# Refining a minibinder against a DUF306 protein

The target is a DUF306 domain-containing protein from Myxococcia.

Target sequence: MNQVTLEDTYWALLELNGKAITVSVNDKAPFLELSSKKASAFGFGGCNRFFGTYEATARSLSFGAMGATRMACPEGMGQEQELFTVLATTTRYEIHGSKLLLFADDEPLARFEARTKPE

Starting binder sequence: SPKARREAEDARLLARAERLLAIVEANPGEDWAPSLRLFLKHIIKFLREGDDTASELREVRALLDDVQEIVSQ

A model of the two together, with the target as the first chain:
């Protein structure tokens, strides 16, 4: 039986710092994906797209410096900045079924859910 | 063939990303330049490694469209 893996999974964002996220009007949901072949992390923060690198072991996870587009949006900029800060401070992860949890040591930072990549 | 189309798209996106990087590097004083430079370098590395799925190529195309819009303001 195959389990959801950290890599090569479309991770839809659900919560940041204990708060359920909101999705901006007319926008796709924030997400994160990690390419195993290329050691690349990329996604969408709600307004801007981001792309960078990651390193992971069975328990640890850290993201390298992220590049992002620099668009201004009427909503969601604070939530997007929260996500970028979460990624920058992540030190480990846990996977529980279809859920991905990110942590700074013992502090929970974010929760994602595995989903089928949208068109 | 589907593989040949993906390889051709990979090559087109790579050339486009390299041209956009050149524009960004020619404009180091713009607010967007440091972040877009890093963004494009990651995209170029991703594309140079090849073997991309159609879904990955659609995402990269969308990313480059956004960059093009920003630098063309």

Every structure and every effect on binding described here is a computer prediction, not a measurement.

Round 1. The starting design serves as the first reference, and the replacement is Phe39Tyr. In the binder's second helix, Phe39 lies against the target's Arg49, Phe50, Phe51, Gly67, Ala68 and Thr69. The modelled interaction stays about the same, so the reference stands. Tyrosine touches the same residues, which suggests that its extra hydroxyl group finds little to do.

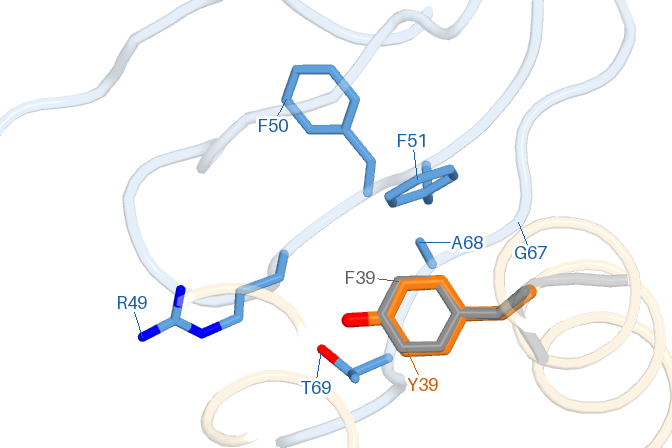
Phe39Tyr, with the old side chain in gray, the new one in orange, and target residues Arg49 to Phe51 and Gly67 to Thr69 in blue. The close-ups each come from a single predicted structure, whose polar contacts are dashed; the text counts only contacts that most of the models share.

Round 2. Leu38Gln changes the neighboring binder residue, which rests on the target loop at Ala65, Met66 and Gly67. The replacement is predicted to be harmless but no improvement, and leucine stays. The glutamine cannot be placed reliably, so contacts cannot explain why a polar side chain is tolerated.

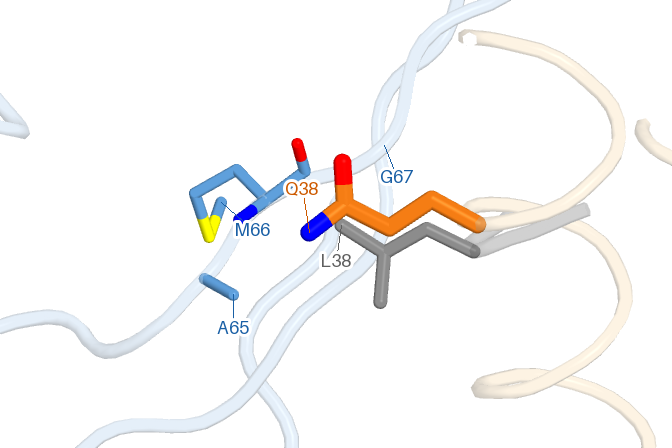
Leu38Gln beside the target's Ala65, Met66 and Gly67.

Round 3. Val67Tyr puts an aromatic ring in the binder's third helix, where valine only grazes the target's Thr69. The variant is a poorer predicted binder and is dropped. Tyrosine may be too large for the space, though its position is too uncertain to confirm that.

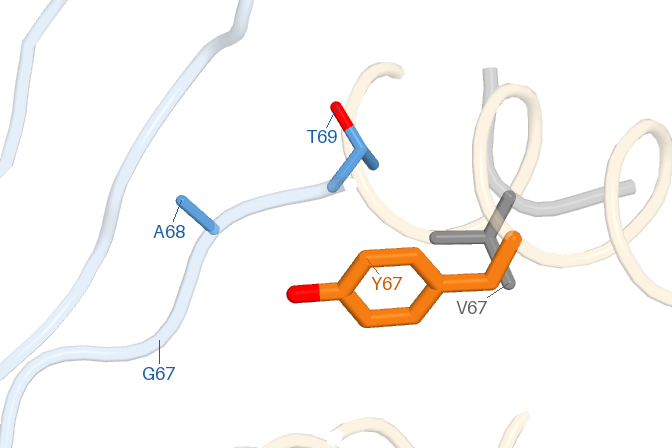
Val67Tyr with the target's Gly67, Ala68 and Thr69.

Round 4. Phe39Ile removes the binder ring that spans the target's Arg49 to Phe51 strand and Gly67 to Thr69 loop. The modelled interaction gets much stronger, and this design becomes the reference. Isoleucine keeps the contacts with target Phe50, Phe51, Gly67 and Ala68 while giving up Arg49 and Thr69. Elsewhere, binder Glu59 now meets target Phe31, and binder Asp66 meets target Met71. A smaller, still hydrophobic side chain probably lets the helices settle better against the surface, even though it touches less itself.

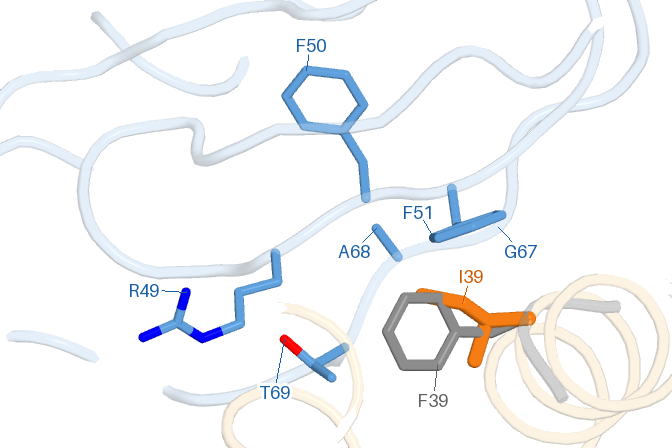
Phe39Ile among target residues Arg49 to Phe51 and Gly67 to Thr69.

Round 5. Leu63Tyr alters a third-helix residue that sits against the target's Arg49 and Phe51. It comes out behind in the prediction and is not kept. Tyrosine retains those neighbors, adds target Phe50, and forms hydrogen bonds to the target backbone at Gly43 and Phe50. Binder Asp66 gains contact with target Thr69, but binder Glu59 loses target Phe31. The rigid ring may shift the helix at a cost that the hydrogen bonds do not repay.

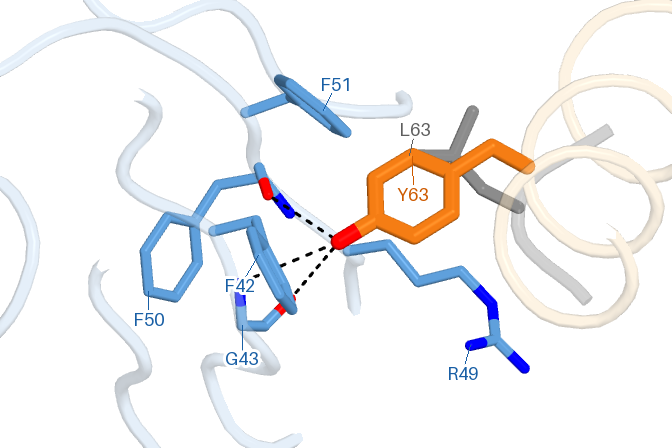
Leu63Tyr with the target's Phe42, Gly43, Arg49, Phe50 and Phe51.

Round 6. Leu63Met replaces the same leucine, next to target Arg49 and Phe51, with an unbranched side chain. This is predicted to stabilize the complex, and Met63 joins Ile39 in the reference. Methionine holds both contacts and also reaches the target's Phe42. Its flexibility plausibly lets it follow this aromatic surface better than leucine or tyrosine can. The gain comes even though binder Glu56 now lies near the similarly charged target Glu33.

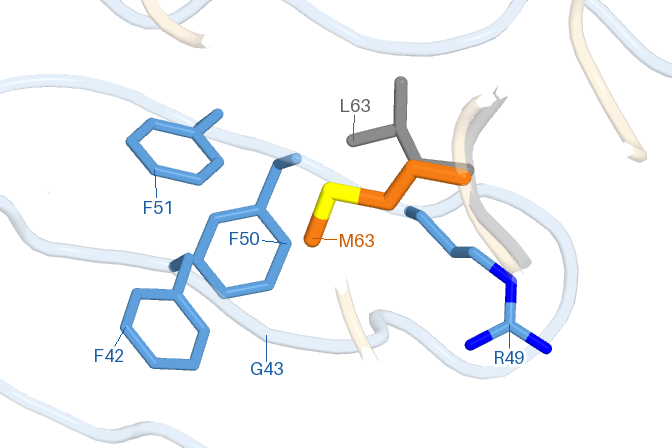
Leu63Met alongside target residues Phe42, Gly43 and Arg49 to Phe51.

Round 7. Val67Ala trims the binder valine that lightly brushes the target's Thr69. The modelled interaction gets weaker, so valine remains. Alanine makes similarly faint contact, and binder Ser55 gains a hydrogen bond to target Lys117, neither of which explains the loss. Since both a larger and a smaller residue fall behind, valine may help the binder's own helices fit together.

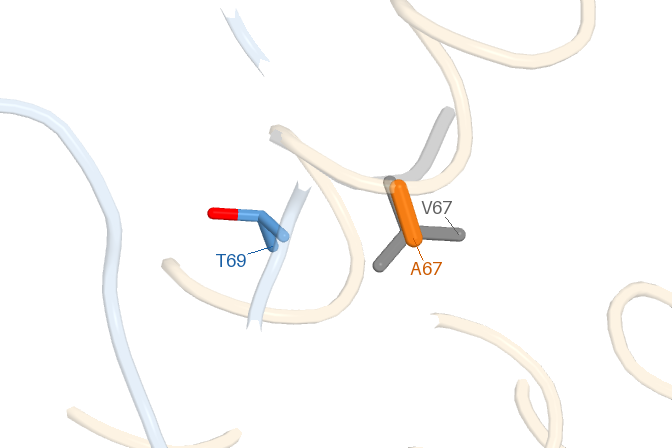
Val67Ala near the target's Thr69.

Round 8. Asp51Asn removes a negative charge from the loop between the binder's second and third helices, where aspartate forms a salt bridge with target Lys37. Predicted binding is essentially unchanged, and the reference keeps Asp51. Asparagine hardly reaches the lysine, while binder Ser55 picks up a hydrogen bond to target Lys117. The salt bridge may be worth little, as is common for charge pairs exposed to water.

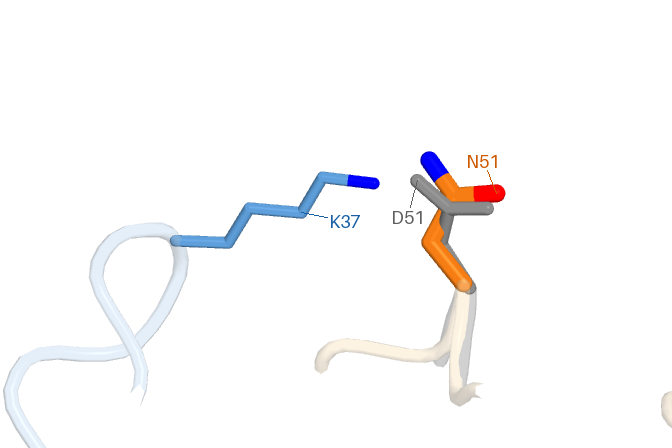
Asp51Asn next to the target's Lys37.

Round 9. Ile39Asn puts a polar residue of roughly similar size where the binder meets target Phe50, Phe51, Gly67 and Ala68. The replacement is predicted to be harmful and is discarded. Asparagine touches Gly67 and forms a hydrogen bond to its backbone, but loses the other partners. The bond from binder Ser55 to target Lys117 appears again. Being smaller than phenylalanine is apparently not enough: this site seems to need nonpolar contact too.

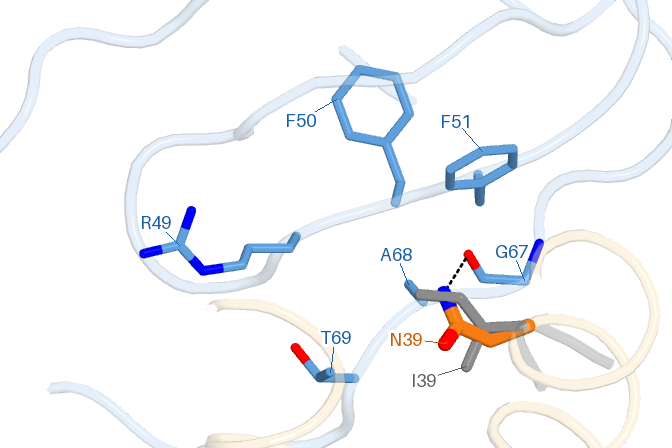
Ile39Asn with target residues Arg49 to Phe51 and Gly67 to Thr69.

Round 10. Ile70Thr lies near the end of the binder's third helix, where isoleucine presses against the target's Thr69, Arg70 and Met71. The variant comes out far ahead in the prediction, and Thr70 is carried forward with Ile39 and Met63. Threonine only skims target Arg70 and Met71, but other binder residues gain contacts: Leu36 with target Arg70, Asp66 with target Thr69, and Glu69 with target Met71. One reading is that the bulkier isoleucine holds this target loop away from the rest of the binder.

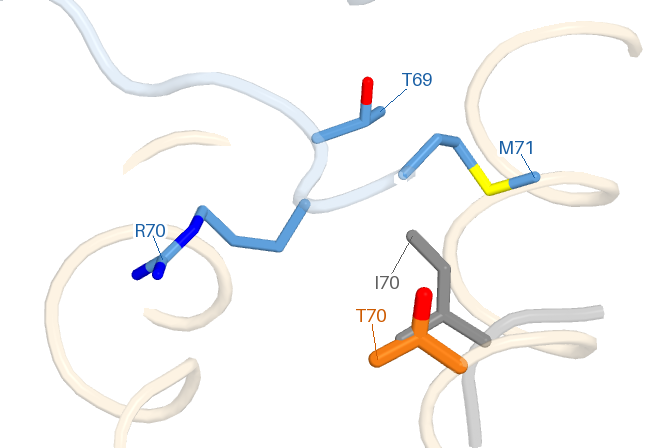
Ile70Thr beside the target's Thr69, Arg70 and Met71.

Round 11. Leu38Tyr brings a ring to the second-helix position that covers target Ala65, Met66 and Gly67. It is predicted to destabilize the complex severely, and the reference is retained. Tyrosine keeps those contacts and makes a hydrogen bond to the Ala65 backbone, while binder His42 loses its own bond to that backbone. Given that glutamine is tolerated here, the likely problem is the bulky ring disturbing its neighbor's interaction.

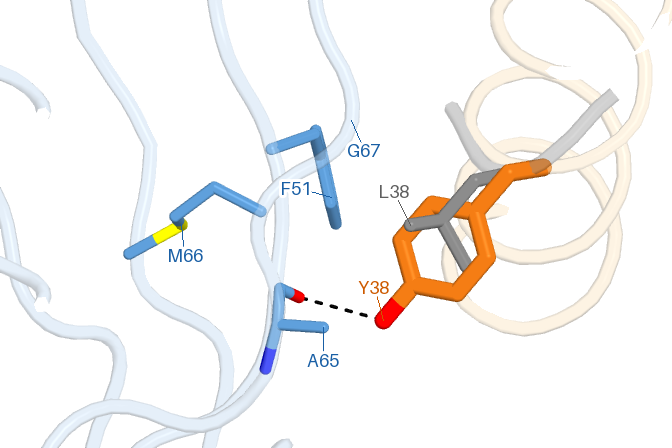
Leu38Tyr with the target's Phe51, Ala65, Met66 and Gly67.

Round 12. Glu69His exchanges a third-helix glutamate that leans on the target's Met71. The two designs come out about level in the prediction, so glutamate stays. Histidine also lies against Met71, and binder Asp51 gains a backbone hydrogen bond with target Lys37. Contact with the uncharged methionine does not seem to depend on a negative charge.

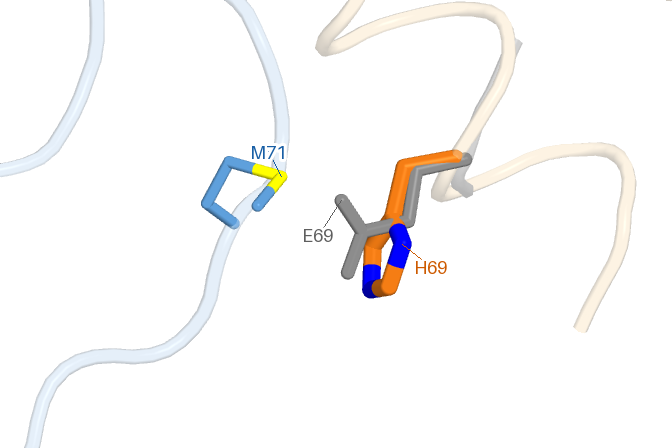
Glu69His next to the target's Met71.

Round 13. Ile39Leu moves the branch point of the binder side chain that contacts target Phe50, Phe51, Gly67 and Ala68. The modelled interaction holds steady, and isoleucine remains in the reference. Leucine trades Phe50 for target Thr69 and keeps the rest. Taken together, the replacements here suggest that moderate size and hydrophobicity matter more than the exact set of neighbors.

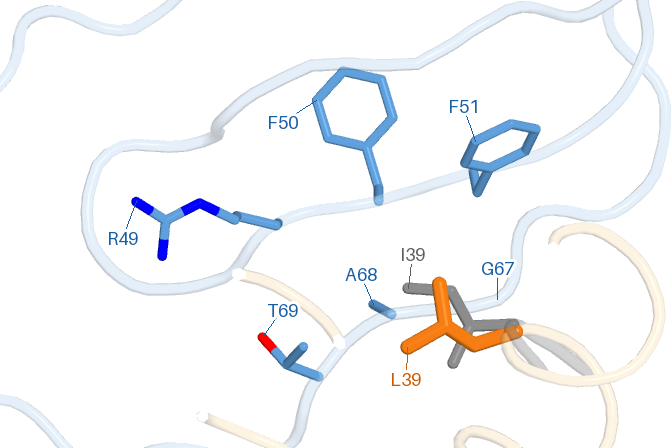
Ile39Leu among target residues Arg49 to Phe51 and Gly67 to Thr69.

Round 14. Leu36Met lengthens a second-helix side chain that rests against the target's Thr69 and Arg70. The result is a poorer predicted binder, which is set aside. Methionine touches the same residues, so the contacts offer no explanation. Leucine's compact, branched shape may fill this spot better, or lose less freedom of movement on binding.

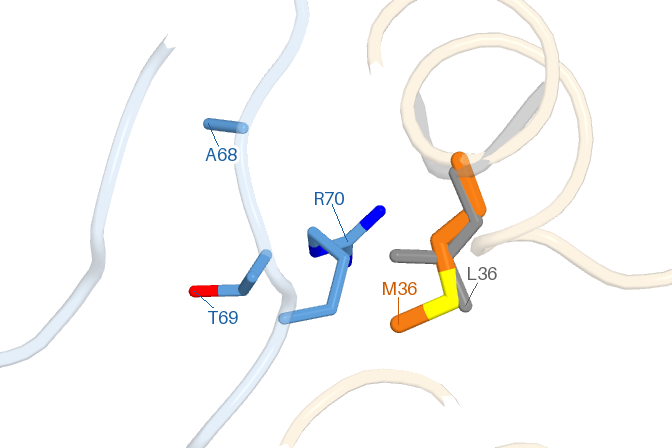
Leu36Met beside the target's Ala68, Thr69 and Arg70.

Round 15. Glu56Asp shortens an acidic residue in the third helix that sits close to the target's Glu33, which is also negative. The predicted effect is neutral, and the replacement is not adopted. Aspartate forms a salt bridge with target Lys117 but remains near Glu33, and binder Asp51 adds a backbone hydrogen bond with target Lys37. These new polar contacts may be too exposed to count for much, and any repulsion probably persists.

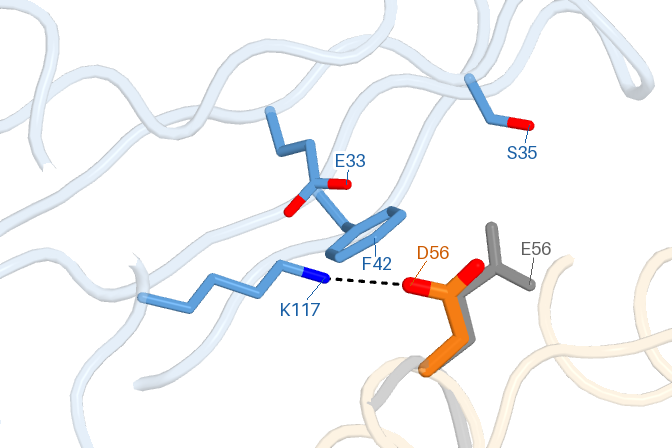
Glu56Asp with the target's Glu33, Ser35, Phe42 and Lys117.

Round 16. Leu38Met returns to the binder leucine lying over target Ala65, Met66 and Gly67. The replacement is predicted to be harmless, with no clear benefit, and the reference stands. Methionine covers the same residues. Like glutamine, it can presumably bend to fit a space that suits tyrosine poorly.

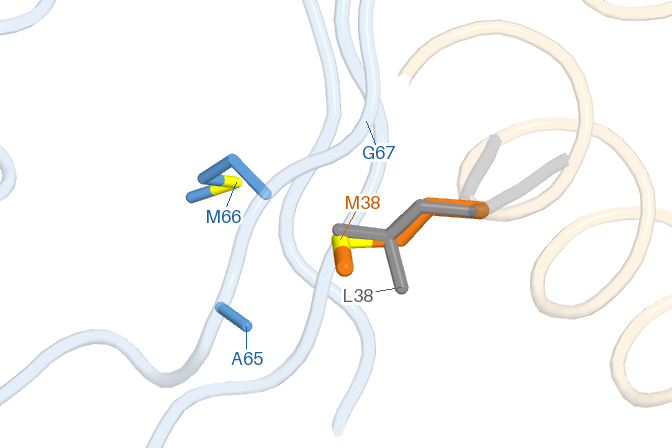
Leu38Met alongside the target's Ala65, Met66 and Gly67.

The best design overall is Phe39Ile + Leu63Met + Ile70Thr. It is a far better predicted binder than the starting design, and its interface is modelled with confidence.

Final binder sequence: SPKARREAEDARLLARAERLLAIVEANPGEDWAPSLRLILKHIIKFLREGDDTASELREVRAMLDDVQETVSQ

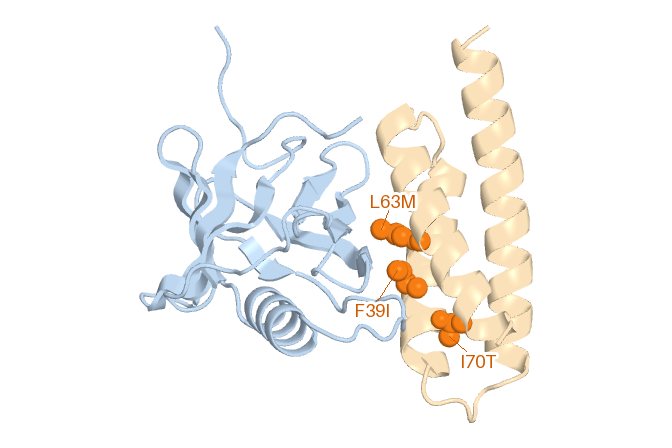
The final complex, with the target in pale blue, the binder in pale orange, and the side chains of Phe39Ile + Leu63Met + Ile70Thr as orange spheres.

What does this target want from a binder? The predictions favor a largely hydrophobic face around target Phe51, supplied by binder Ile39, His42, Ile43, Phe46 and Met63. Beside it, binder Ser35 and His42 form hydrogen bonds to the target backbone at Ala68 and Ala65, respectively. Acidic binder residues meet the surrounding positive charges: Asp51 and Asp52 pair with target Lys37 and Lys38, and Glu59 and Asp66 with target Arg49. Of these polar binder positions, only Asp51 is varied, and its charge appears dispensable.

On the binder, the predictions favor a medium aliphatic residue at position 39, either isoleucine or leucine, and flexible methionine at 63. They prefer threonine to the bulkier isoleucine at 70, facing the target's Thr69 to Met71 loop. Binder Leu36 and Val67 do better than the alternatives tried, while position 38 accepts leucine, methionine or glutamine.

The choices to avoid are tyrosine at binder positions 38, 63 and 67, an aromatic ring or asparagine at 39, methionine at 36 and alanine at 67. A new hydrogen bond to the target backbone does not rescue any replacement that makes one. In these models, the largest gains come from trimming a side chain, apparently leaving the rest of the binder room to settle against the target.